Q: The target is a Bacteroidota type I restriction enzyme R protein N-terminal domain-containing protein: MIPLNLPSFDIKLQGTREHPRIFDILRRRYISLTPEEWVRQSFIHYLIHHLGYPSTLLANEISLKVGQKTLRADSVLFNQSLQPRMIIEYKAPTIEITQKVFDQISAYNLLLHADYLIVSNGMKHYCCKMDYIGKKYLFLDHIPRYEEL

The starting nanobody, numbered sequentially rather than by an antibody scheme, is: QVQLVESGGSLVQPGGSLRLSCAASGRTLDIYVIGWFRQAPGKEREFVAAILWSADIANYADSAKGRFTLSRDNTKNTVYLQMNSLKPDDTAVYYCAALPLPSNVRPSENYQYWGQGTQVTVSS

Modelled complex:
């Protein structure tokens, strides 16, 4: 597994060398281990164990129905009122994160109305806060702790 | 375009358990959240609990925490409310309701579709 710019965690692996699987603590099952899945699991552990995010409000690989469309999100943090608060998109570590990625996730977020957007490839992590009144998003200099939200 | 039917309401003794069902039909793709509300005679309708249609993420009123549990059966388009340690104060008509878009789940006025209700009576 490629070293990421994220804290280590207790990795639970299963399967074969050709078809490895990693334990997903949110879905409580083993999932095919891909470069993107490695980033997702590493990032979710970081949020929960280092930044204080409640695991009971996080979901991985969730489909949300909004009007006529079904939207699939890589990870979502919900608030206590079950509204989306943060949307997280993952890329494999070799994929460069560009402004175009944020334009795409921001357009996606018009339906979910979340306050925070995160994109991570495990090496670089970007977070922005939505300003719905100003119709823009503001990049933060860190991934916020849960109590800062 | 969403129809909701509650079932499972009954007379039970204090300390007993009961499972309510909320079966959804019609345009179930228009459901974001299923919520449970209750209304006792002479009282306002009050929030009990809510769960996402697409994930096991739920919110409970303080009166329900630790005693009531929501679950989903995706194959039957049904949400269940498991009620344990029932008290006389839980006596009410229980309604399920559907919230079609992301919004605060606690105000009943945010829910667009409602079932007809099922009576739960807790008495010795």
């Amino acid at each position: 597994m490629i070293p990421l710019n994220l804290p280590s965690f207790d990795i639970k692996l299963q399967g074969t060398r050709e078809h490895p699987r990693i334990f997903d603590i949110l879905r409580r099952r083993y999932i095919s281990l891909t470069p993107e899945e490695w980033v997702r699991q590493s990032f979710i552990h970081y949020l929960i164990h280092h930044l204080g995010y409640p695991s009971t409000l996080l979901a991985n690989e969730i489909s949300l129905k909004v009007g006529q469309k079904t939207l699939r999100a890589d990870s979502v943090l919900f608030n206590q009122s079950l509204q989306p608060r943060m949307i997280i998109e993952y890329k494999a570590p070799t994929i460069e994160i560009t402004q175009k990625v944020f334009d795409q996730i921001s357009a996606y977020n018009l339906l979910l109305h979340a306050d925070y957007l995160i994109v991570s490839n495990g090496m670089k992590h970007y977070c922005c806060k939505m300003d719905y009144i100003g119709k823009k998003y503001l990049f933060l200099d860190h991934i916020p702790r849960y109590e800062e939200l | 375009q969403v129809q909701l039917v509650e079932s499972g309401g009954s007379l039970v003794q204090p300390g007993g358990s009961l499972r309510l069902s909320c079966a959804a039909s019609g345009r179930t793709l228009d459901i974001y959240v299923i919520g449970w509300f209750r209304q006792a005679p002479g009282k306002e309708r009050e929030f009990v609990a809510a769960i996402l249609w697409s994930a096991d993420i739920a919110n409970y009123a303080d009166s329900a925490k630790g005693r009531f549990t929501l679950s989903r059966d995706n194959t039957k388009n049904t949400v269940y409310l498991q009620m344990n340690s029932l008290k006389p104060d839980d006596t009410a008509v229980y309604y399920c309701a559907a919230l079609p878009l992301p919004s605060n789940v606690r105000p009943s006025e945010n829910y667009q579709y409602w079932g007809q209700g099922t009576q739960v009576t807790v008495s010795s």

Where do they meet?

A: Mainly along the target's strands around L58–V66 and F78, and its N79–P84 loop. Binder L52 and I57 rest against target F78, several binder side chains gather around target L82, and binder D30 forms a salt bridge with target K65. All structures and outcomes here are computed, with a prediction rather than an experiment judging each step.

Q: What does S54→R/S103→D, in CDR2 and CDR3, do?

A: Computed binding goes down sharply. Binder S54 hydrogen-bonds to the backbone of target S63, while S103 only grazes the target loop. The variant has no reliable pose. Arginine may be too large for serine's place, but either mutation could be responsible.

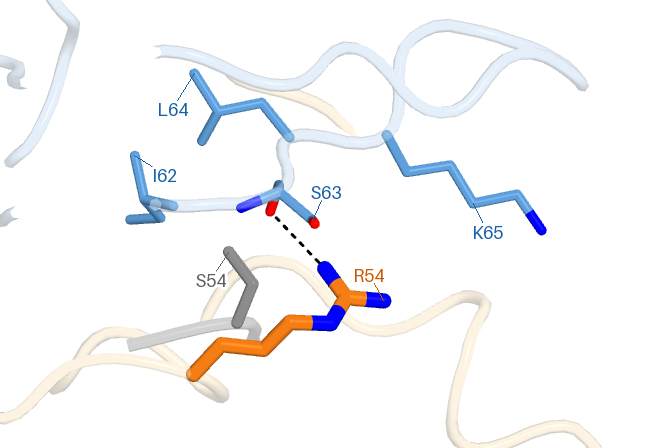
S54→R near target I62, S63, L64 and K65, with the old side chain gray, the new one orange and target residues blue. Only one of the repeated predictions is pictured each time, with dashes for its possible hydrogen bonds; the text goes by what most predictions agree on, which may be fewer bonds.

Q: And I57→L in CDR2?

A: It is predicted to bind far more weakly. The isoleucine lies against target L57, A59 and F78; with leucine, no convincing complex emerges. The two are equal in size but branch differently, suggesting that shape matters here.

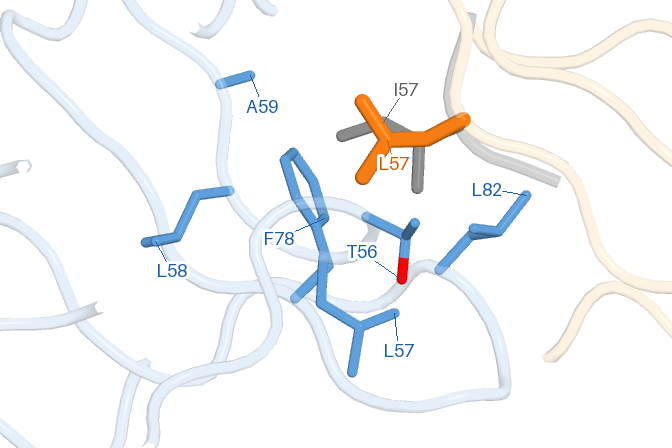
Binder I57→L beside target L57, A59 and F78.

Q: What about N104→P in CDR3?

A: It is superior by the score and becomes the incumbent. Asparagine skims target S81 and Q83, proline only Q83, so direct contact explains little. The pose shifts: binder D30 and I31 engage target S63, and binder I57 reaches target L82, while binder Y32 and S54 lose their hydrogen bonds. Proline may act by constraining the loop.

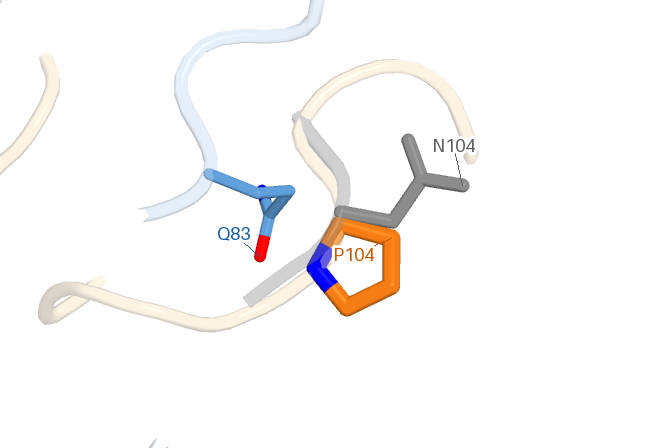
N104→P near target Q83, with the old binder overlaid on the new pose.

Q: How does N59→I/P104→N, in CDR2 and CDR3, compare?

A: Computed binding goes up, and both mutations are kept. Isoleucine trades a hydrogen bond to target Q80's backbone for packing along Q80, S81 and L82. The restored N104 hydrogen-bonds to target S81, and the pose shifts, recovering the bonds from binder Y32 and S54. This step cannot divide the credit, though only I59 now differs from the start.

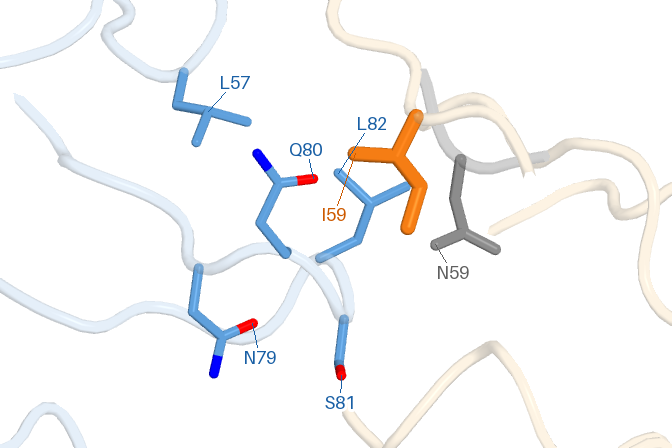
Binder N59→I beside target Q80, S81 and L82.

Q: What follows from D30→Y/N104→R, in CDR1 and CDR3?

A: The pair is predicted to impair binding severely. In the incumbent, D30 only brushes target K65, while N104 bonds to target S81. The variant cannot be placed reliably. Lost charge pairing or crowding at the loop might each contribute.

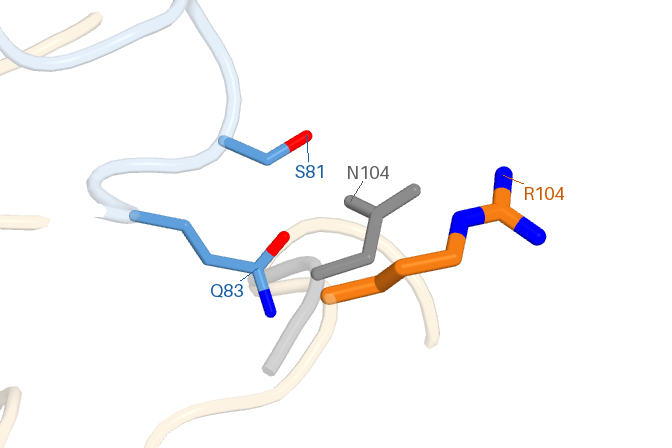
N104→R near target S81 and Q83.

Q: What does L52→E do in CDR2?

A: It is far inferior by the score. Leucine nestles against target F78 and L82; glutamate leaves both and meets target I62. A charged group is probably costly in this nonpolar patch.

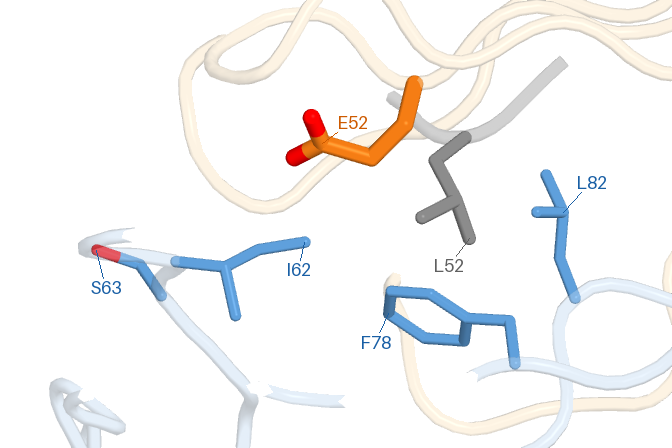
L52→E among target I62, S63, F78 and L82.

Q: And L52→F?

A: Computed binding drops steeply, with no dependable pose replacing leucine's contacts with target F78 and L82. Being hydrophobic seems insufficient, and the rigid ring may not fit.

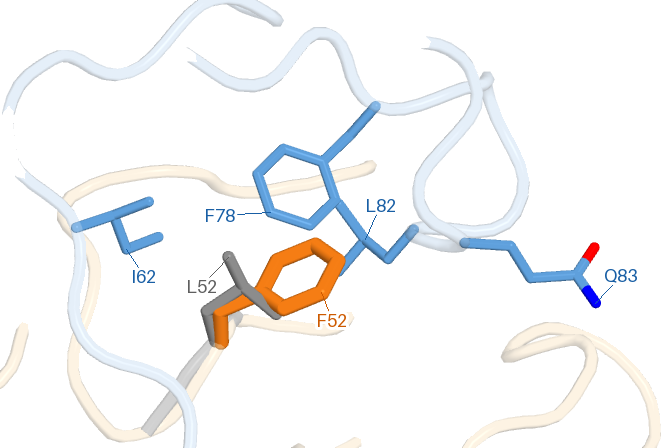
L52→F near target I62, F78 and L82, with the variant overlaid on the earlier pose.

Q: How does S103→K in CDR3 fare?

A: It is predicted to bind more tightly and joins the incumbent. Lysine, like serine, hardly reaches target S81 and Q83. Binder Y32 gains packing against target L64, so the benefit may be indirect; lysine's own contacts do not explain it.

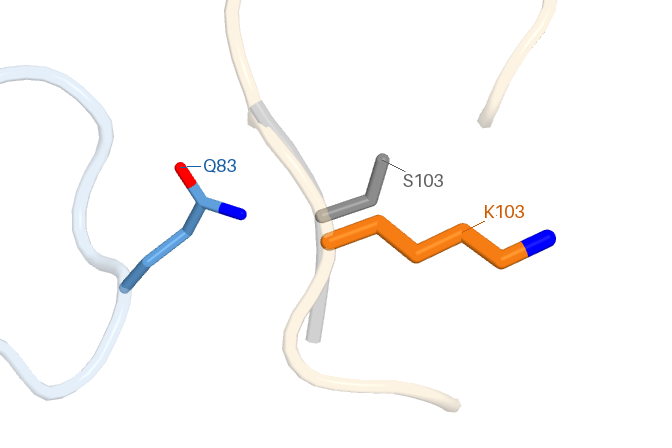
S103→K near target Q83.

Q: What about I51→L/R106→L, in CDR2 and CDR3?

A: Computed binding goes down a long way. Position 51 loses its faint contact with target L82. Leucine at 106 leans on target S81 but cannot supply arginine's hydrogen bond to Q80's backbone. Binder Y32 and L52 also lose hold of target L82, despite new packing around target K65. Neither mutation can be blamed alone.

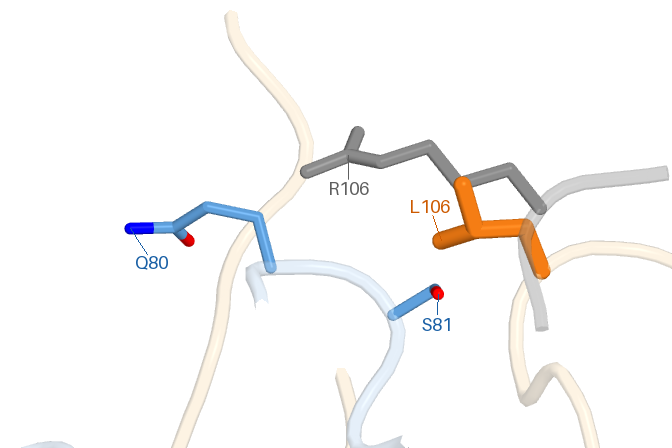
R106→L beside target Q80 and S81.

Q: And P102→I in CDR3?

A: It is predicted to improve binding and is carried forward. Proline sits against target V66, whereas isoleucine sits against target P84. The larger nonpolar side chain may suit that surface better, or removing proline may let the loop settle.

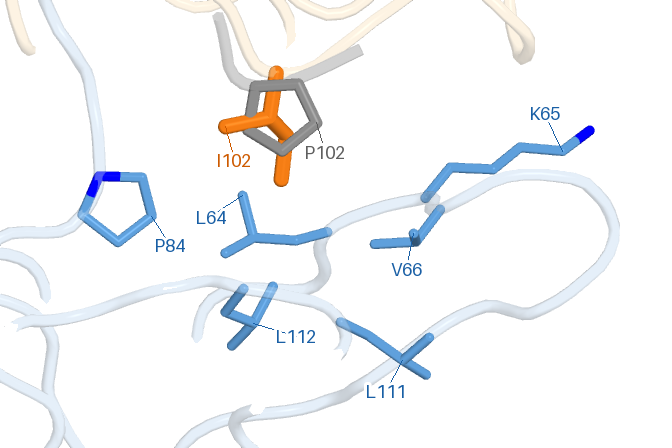
P102→I near target V66, P84 and L112.

Q: What happens with L52→S?

A: It is predicted to bind much more weakly. Serine loses target F78 and scarcely reaches L82. Binder A55 and I57 gain contacts, apparently without compensating. Taken with glutamate and phenylalanine, this suggests the position needs a nonpolar side chain of leucine's size.

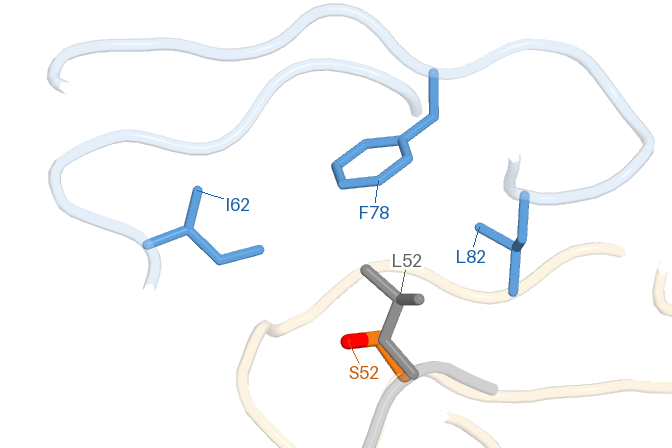
L52→S near target I62, F78 and L82.

Q: And I57→F?

A: It is greatly inferior by the score. Isoleucine covers target L57, L58, A59 and F78. In a shifted pose, phenylalanine keeps only L57 of these, meeting target T56, Q80 and L82 and forming a backbone hydrogen bond with T56. Binder S54 loses its bond to target S63. As with leucine, isoleucine's shape seems hard to replace.

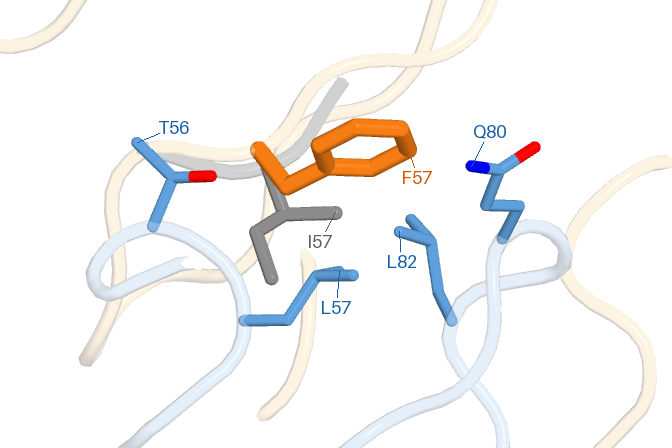
Binder I57→F near target T56, L57, Q80 and L82, with the old binder overlaid on the new pose.

Q: What does L29→F do in CDR1?

A: Computed binding is essentially unchanged, and the incumbent stays. Either side chain merely grazes target K65, consistent with a peripheral position.

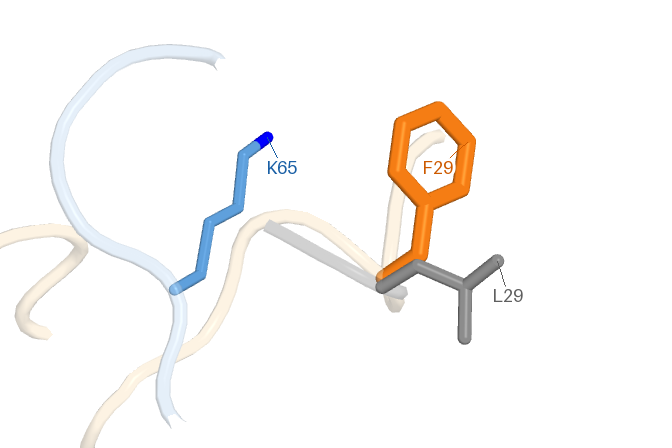
L29→F near target K65.

Q: What about I59→N?

A: It is predicted to impair binding. Asparagine regains the bond to target Q80's backbone and still meets L82, but gives up packing on Q80 and S81. Binder N104 and R106 lose their hydrogen bonds to that loop. This isolated reversal supports crediting isoleucine for the earlier gain.

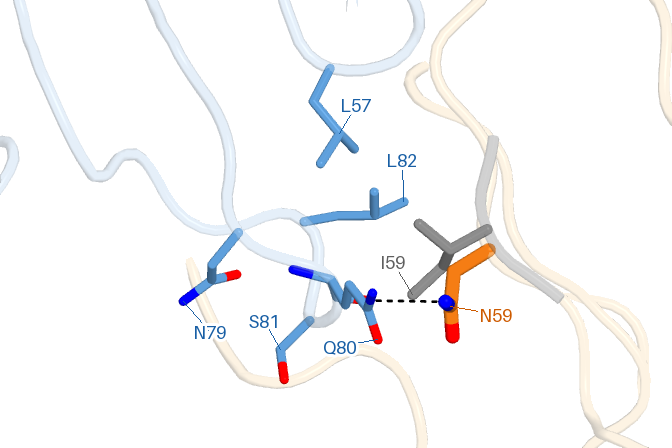
Binder I59→N beside target Q80, S81 and L82.

Q: And I59→Y?

A: Computed binding goes down heavily. Tyrosine meets the same target residues, Q80, S81 and L82, but binder R106 loses its bond to Q80. Both replacements lose that bond, so isoleucine may help position its neighbours, though this does not explain the larger drop.

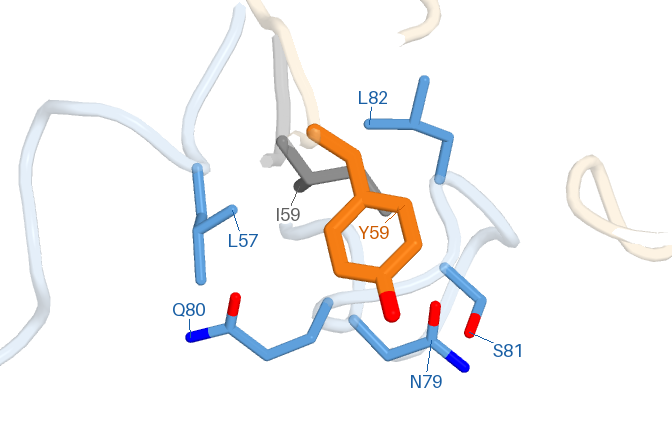
Binder I59→Y beside target Q80, S81 and L82.

Q: What does L52→I/V105→F, in CDR2 and CDR3, do?

A: It is predicted to bind far more weakly and yields no trustworthy pose. In the incumbent, L52 rests on target F78 and L82, while V105 lies against target S81 and L82 and makes a backbone hydrogen bond with S81. Altered branching, added bulk or both could disrupt this cluster.

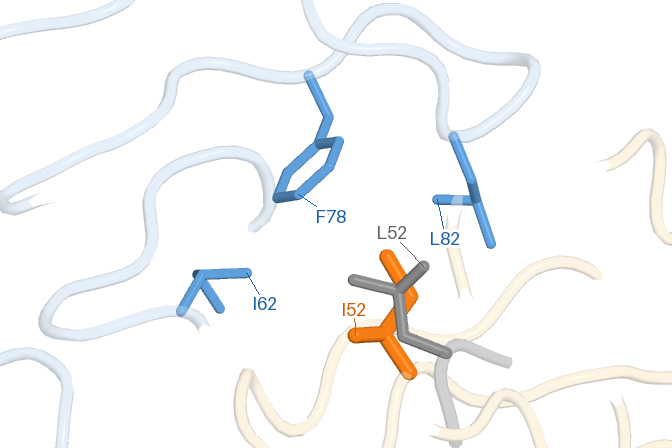
L52→I near target I62, F78 and L82.

Q: Which design is best overall?

A: The one carrying N59→I/P102→I/S103→K, far superior to the start by the score and with a confidently predicted interface: QVQLVESGGSLVQPGGSLRLSCAASGRTLDIYVIGWFRQAPGKEREFVAAILWSADIAIYADSAKGRFTLSRDNTKNTVYLQMNSLKPDDTAVYYCAALPLIKNVRPSENYQYWGQGTQVTVSS

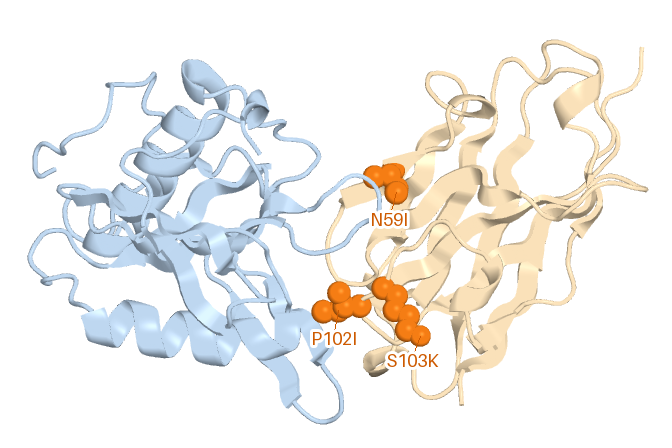
The final complex, with the target pale blue, the binder pale orange and side chains differing from the start as orange spheres.

Q: What does this target want from a binder?

A: The predictions favor closely fitted aliphatic side chains: binder L52 against target F78 and L82, binder I57 against target L57–A59 and F78, and binder I59 along target Q80–L82. They also favor isoleucine at binder 102, facing target P84, and lysine at 103, for less clear reasons.

Polar contacts surround this core: binder D30 pairs with target K65, binder Y32, S54, V105 and R106 bond to the target's backbone, and binder N104 bonds to target S81. Their individual importance is less certain.

The predictions argue against charged or tiny residues at binder 52, leucine at 57, asparagine at 59, and aromatic rings at any of the three.